# Fitting a nanobody to a DUF6477 protein

The surface we want to cover is a patch of helices and adjoining loops on a DUF6477 family protein from Shimia. Our binder is a nanobody, and we compare each mutant with the current lead, the best design up to that point. Every structure and every change in binding here is computed, with nothing measured in the lab.

Here is the target: MQDILAKLDRLNRPRLLVRAAKAGATEYARDQDLRRHISHRNLPQYSEALSYLYELENTVDQQRRNGSAAYSIVKHIDLLIAMLGEAQLLRATQSF

And here is the starting nanobody: EVQLVESGGGLVQAGGSLRLSCVASGIDIEDGWMAWYRQPPGNERDWVATILGPVMLYADSVKGRFTVSRDNAKNTLYLQMNSLEPEDTATYYCWDYDRDIWGQGTLVTVSS

Residues are numbered sequentially along each chain, rather than by an antibody scheme.

## CDR2 and CDR3

We begin with T50I, in the binder's CDR2. The starting design cannot be placed reliably on the target, so we cannot say what its threonine touches. With this mutation, predicted binding worsens. The mutant's placement is also uncertain, so no contacts explain the result, and we keep the starting design.

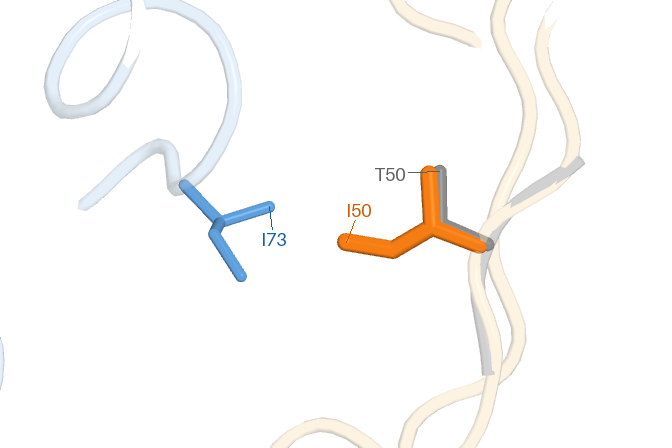
T50I near target I73, with the old binder laid onto the new pose, the old side chain gray, the new one orange and the target residue blue. Here and below, any dashes link polar atoms that lie close in one sampled model; the text goes by what most predictions agree on, which may be fewer bonds.

V55L lengthens another CDR2 side chain whose contacts are unknown. It is worth a look, because it improves predicted binding, and it becomes the current lead. We now have a credible complex, with the leucine resting against target E55, L56 and T59. Its extra reach probably helps seat the loop on that helix.

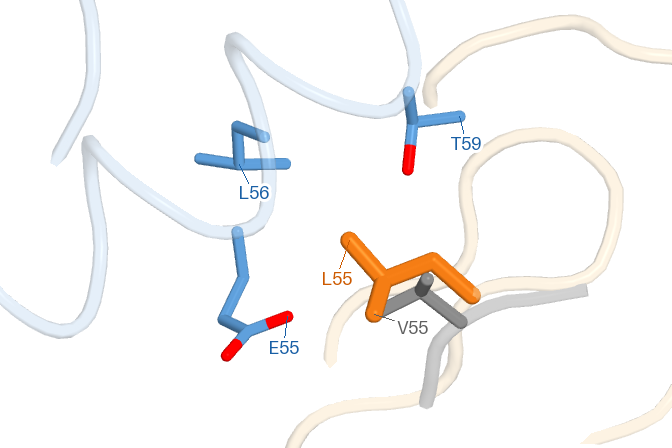
V55L with target E55, L56 and T59.

Y97H takes us to CDR3, where the tyrosine hydrogen-bonds to target H37 and leans on both H37 and K75. In this mutant, the modelled grip on the target is far stronger than in the current lead, so we carry it forward. The histidine gives up target K75, keeps the interactions with H37 and adds a hydrogen bond to the backbone of R36. Binder W95 also settles against target H37. Perhaps the smaller ring allows a snugger fit while its nitrogens find polar partners.

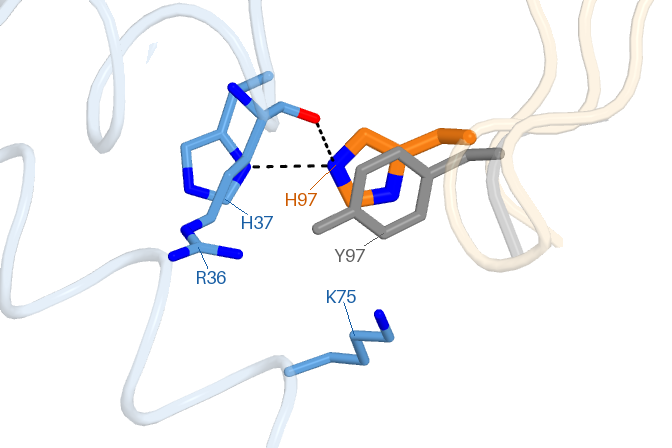
Y97H with target R36, H37 and K75.

Back in CDR2, L52I rearranges a leucine that lies against target L56 and T59. The change badly hurts predicted binding, and we keep leucine. The mutant has no dependable placement. Since both residues are hydrophobic and equal in size, shape is the likely issue: isoleucine branches closer to the backbone.

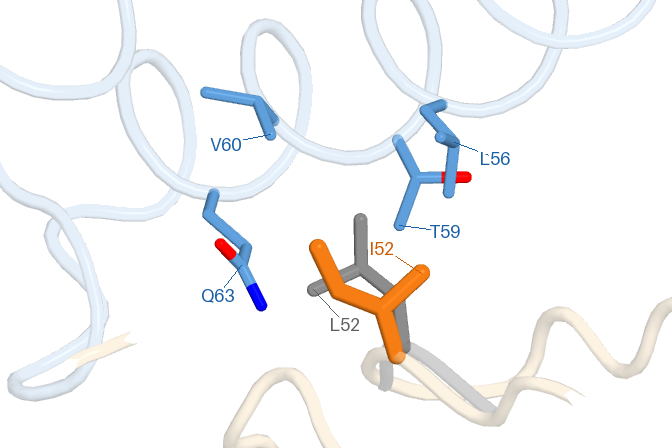
L52I with target L56, T59, V60 and Q63.

## CDR1 and the surroundings of target H37

E30S replaces a CDR1 glutamate that only grazes target A70. This mutant is predicted to be a better binder than the current lead, and takes its place. Serine makes the same glancing contact, so the contacts do not explain the gain.

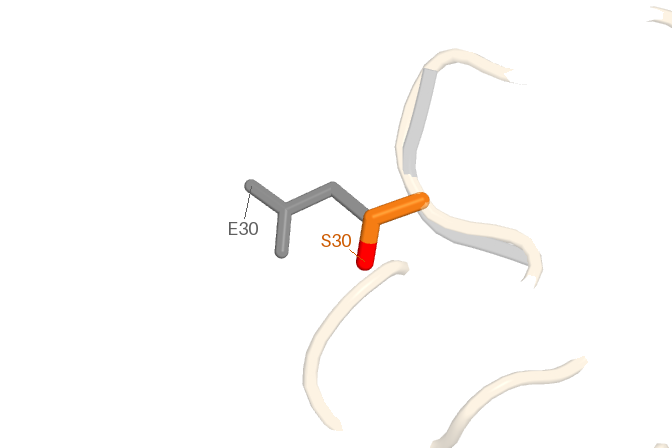
E30S, with no target residue close enough to be drawn.

H97Q replaces the histidine that sits against target H37 and hydrogen-bonds to it and to the R36 backbone. Should the binder carry this mutation, its affinity is expected to fall sharply, so histidine stays. Glutamine keeps only the bond to target R36. Elsewhere, binder Y37 loses its hydrogen bond to target H40, and binder D98 no longer rests against target K75. Taken with tyrosine, this suggests that the position needs a compact polar ring.

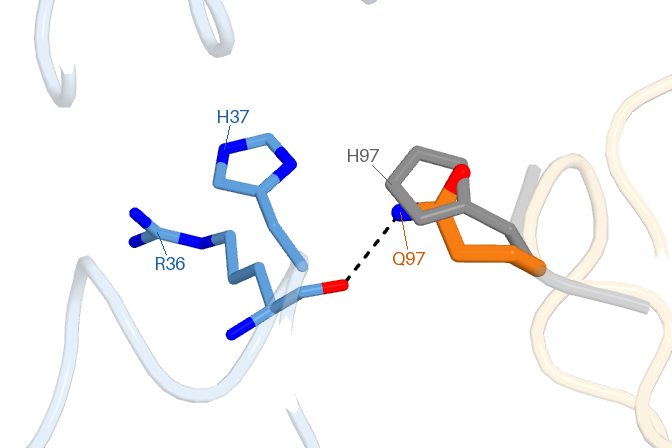
H97Q with target R36 and H37.

W33R changes a CDR1 tryptophan that spans target H37, L56 and L79. Here, computed binding worsens greatly, and the mutation is dropped. Arginine retains only target L56. Binder Y37 and H97 lose their hydrogen bonds to target H40 and H37 respectively, and binder W95 comes off target H37. The broad ring seems to support its neighbors as well as covering the target's leucines.

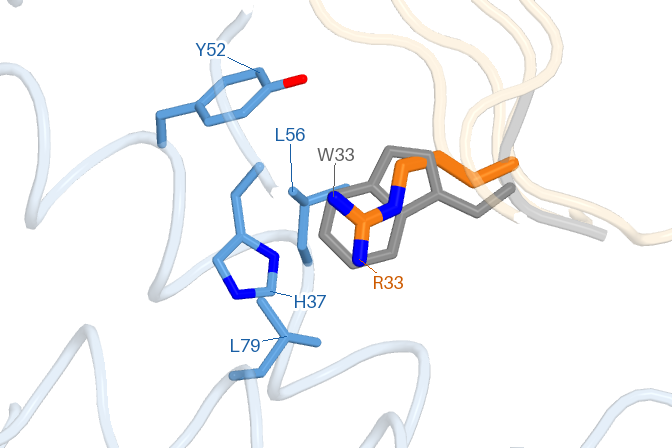
W33R with target H37, Y52, L56 and L79.

W33K puts lysine in place of that same tryptophan over target H37, L56 and L79. It deserves a look, because it severely impairs predicted binding. No reliable complex emerges, and we keep tryptophan. As with arginine, a flexible, charged chain is probably a poor substitute for an aromatic face on this largely hydrophobic patch.

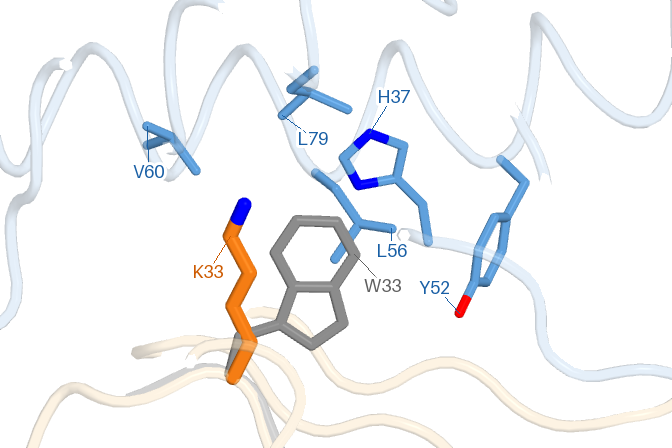
W33K laid onto the earlier design's pose, with target H37, Y52, L56, V60 and L79.

## The helix facing CDR2, and target K75

T50K alters a threonine that, in the current lead, touches target Y52 and hydrogen-bonds to it. In this mutant, the predicted association is far weaker, so threonine remains. The binder's position becomes uncertain. Both lysine and isoleucine are larger and lack the hydroxyl, which suggests that a small hydrogen-bonding residue suits this spot.

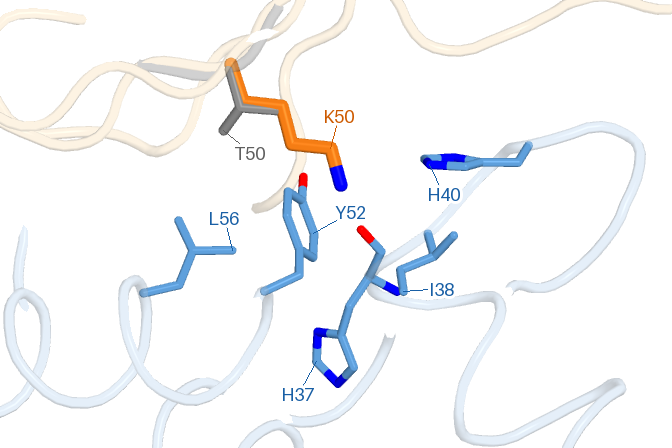
T50K laid onto the earlier design's pose, with target H37, I38, H40, Y52 and L56.

G53V adds a side chain where glycine just brushes target Q63. The change hurts modelled binding considerably, and we leave it behind. Valine skims target T59, while the backbone hydrogen bonds from binder D31 to target Q63 and from binder D98 to target K75 disappear. That aspartate gains a salt bridge to the same lysine, evidently without making up the loss. Glycine may permit a loop shape that valine cannot adopt.

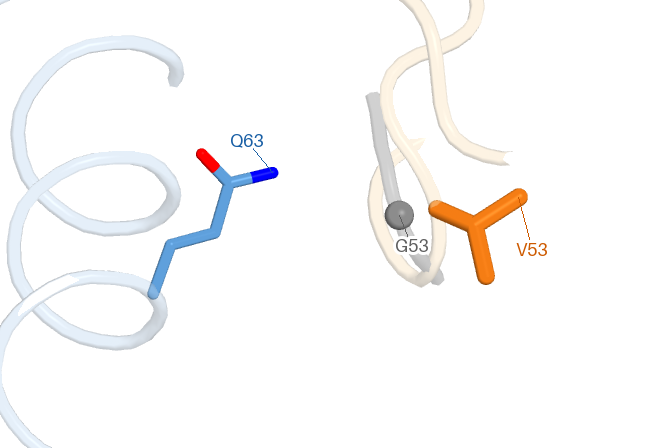
G53V with target Q63.

L52E swaps the leucine lying on target L56 and T59 for an acid. The mutant is predicted to be a much worse binder than the current lead, which stands. Its contacts cannot be assigned with confidence, but burying a charge against a leucine is generally costly. Together with L52I, this suggests that both hydrophobicity and shape matter here.

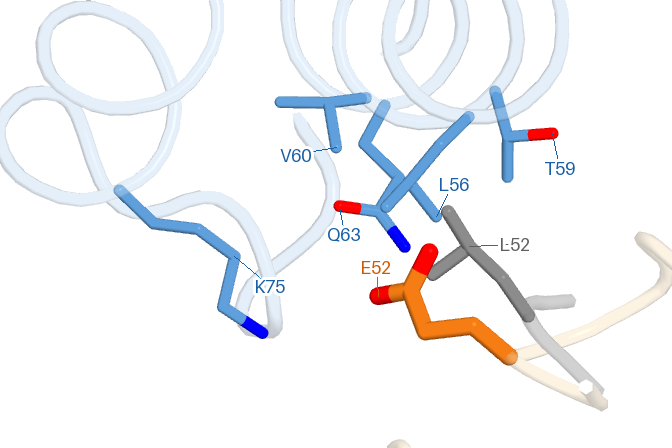
L52E with target L56, T59, V60, Q63 and K75.

D98P, in CDR3, replaces an aspartate that rests against target K75 and hydrogen-bonds to it through the backbone. Should the binder carry proline here, its predicted affinity drops steeply, so we keep aspartate. There is no trustworthy complex to inspect. Proline restricts the backbone, and may bend the loop away from the shape that meets the target's lysine.

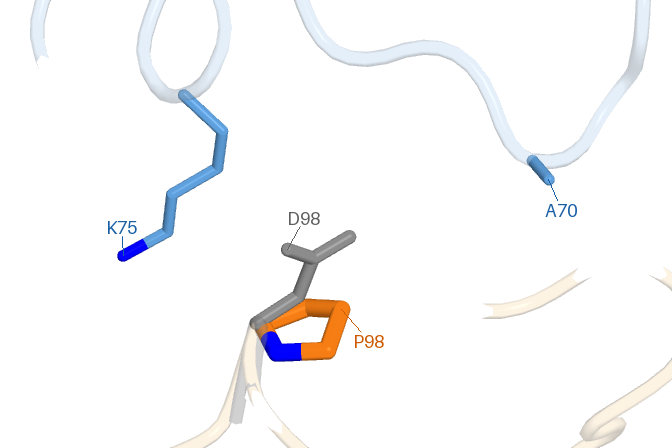
D98P laid onto the earlier design's pose, with target A70 and K75.

## CDR2 along target Y52 to T59

L57G removes a side chain that lies across target Y52, E55 and L56. The computed consequence is that binding worsens greatly, and the current lead is unchanged. The mutant finds no convincing placement, plausibly because glycine leaves that surface uncovered and loosens the backbone.

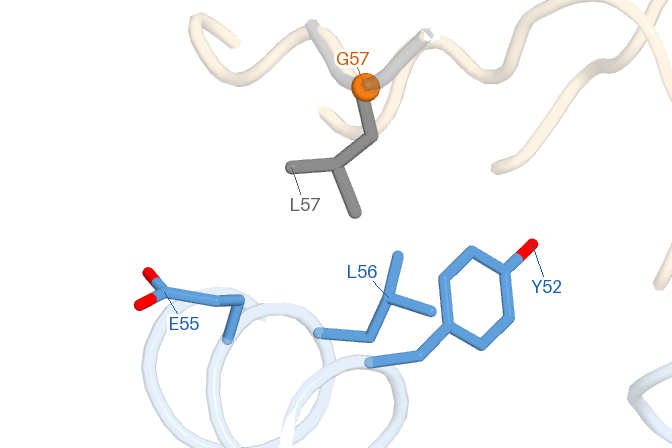
L57G laid onto the earlier design's pose, with target Y52, E55 and L56.

L55V restores the original valine where leucine meets target E55, L56 and T59. This one is worth a look, because it impairs predicted binding, and we do not adopt it. Valine makes only faint contact with target L56 and T59, although binder T50 now reaches target L56. That supports our earlier reading that valine is too short to fit closely here.

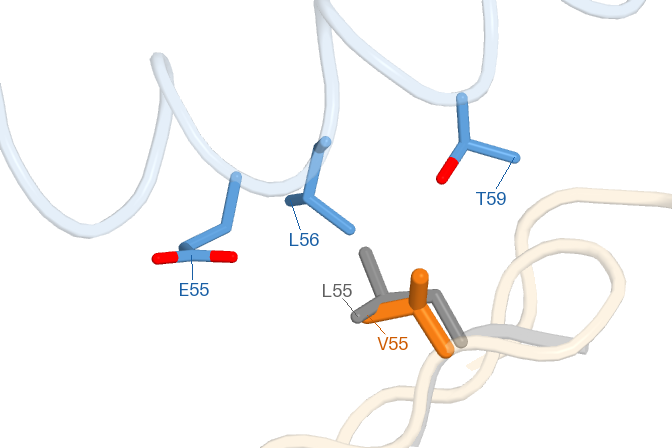
L55V with target E55, L56 and T59.

L57V shortens the leucine covering target Y52, E55 and L56. In this mutant, modelled binding is far weaker than in the current lead, so leucine stays. Valine holds on to target Y52 alone, and binder Y37 loses its hydrogen bond to target H40. Like glycine, valine seems to lack the reach this position needs.

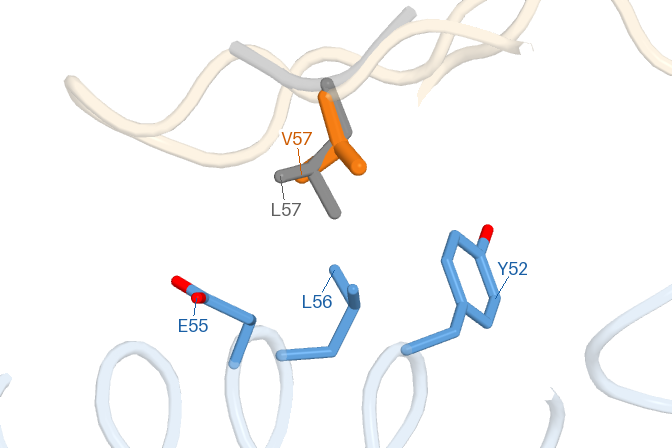
L57V with target Y52, E55 and L56.

L55T puts a small polar residue where leucine touches target E55, L56 and T59. The change helps predicted binding, and this mutant becomes the current lead. Threonine trades those contacts for a hydrogen bond to target T59, and binder T50 gains contact with target L56. The similarly shaped valine also brings that extra contact, yet fares worse than leucine, so the hydroxyl's bond is the likelier source of the gain.

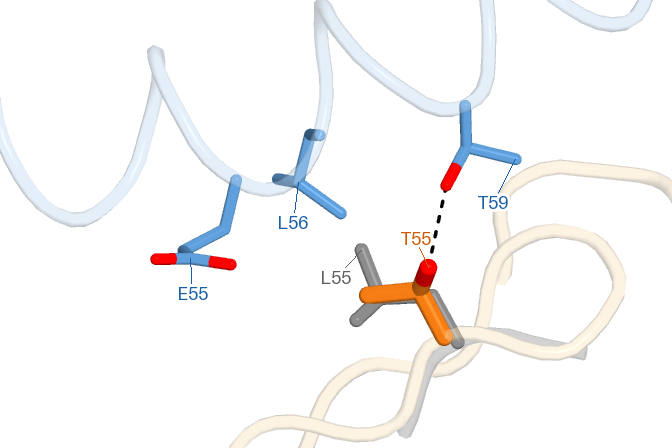
L55T with target E55, L56 and T59.

## CDR1 beside target Q63

D31K reverses the charge of a CDR1 residue whose backbone hydrogen-bonds to target Q63. The mutant is predicted to be a far worse binder than the current lead, and we keep aspartate. The backbone bond survives, while binder W47 loses contact with target H40. The new charge may shift how the nanobody sits, but the local contacts do not explain so large a loss.

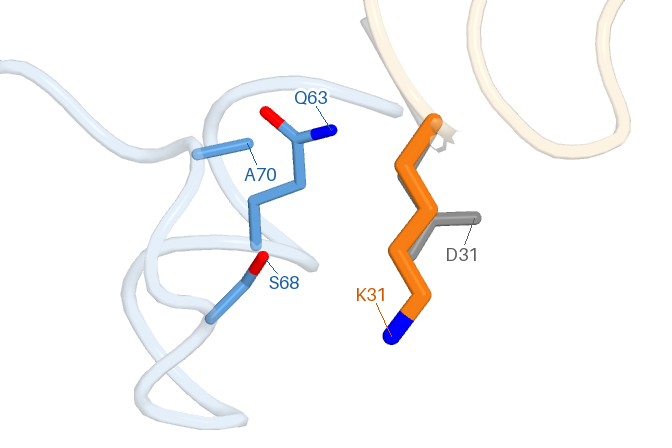
D31K with target Q63, S68 and A70.

## The whole interface

The best design overall carries E30S/V55T/Y97H relative to the start. It has a confidently modelled interface and is predicted to bind far better than the starting nanobody.

Here is its sequence: EVQLVESGGGLVQAGGSLRLSCVASGIDISDGWMAWYRQPPGNERDWVATILGPTMLYADSVKGRFTVSRDNAKNTLYLQMNSLEPEDTATYYCWDHDRDIWGQGTLVTVSS

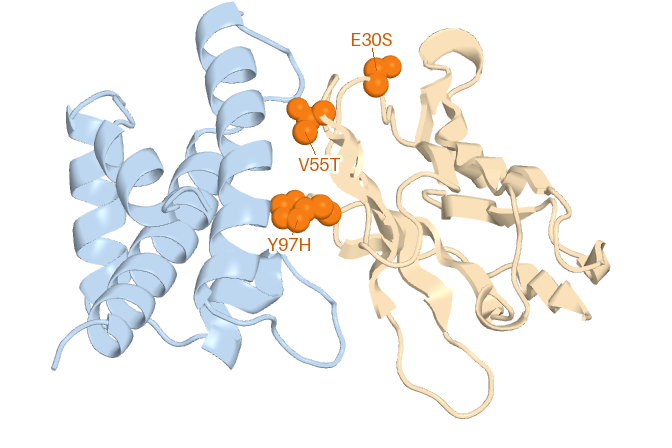
The whole final complex, with the target pale blue, the binder pale orange and the side chains that differ from the start as orange spheres.

So what does this target want? Around target L56, the predictions favor well-shaped hydrophobic cover: the broad ring of binder W33, and leucines at binder positions 52 and 57. Beside that patch they favor small hydroxyl-bearing residues, with binder T50 bonding to target Y52 and binder T55 to target T59. At target R36 and H37, they prefer the compact polar ring of binder H97, with binder W95 alongside.

They also favor keeping binder D31 and D98, whose backbones engage target Q63 and K75, along with glycine at binder position 53 and serine over glutamate at 30. The binder's framework residues Y37, E44, R45, W47 and W102 meet the target loop from S39 to R41, including a salt bridge from binder E44 to target R41, though no mutant tests them.

In the binder, the predictions argue against charged replacements at 33, 50 and 52, lysine at 31, shorter side chains at 57, valine at 53 and proline at 98. Even a swap as mild as leucine to isoleucine at 52 is heavily disfavored, so match the shape of this surface as carefully as its chemistry.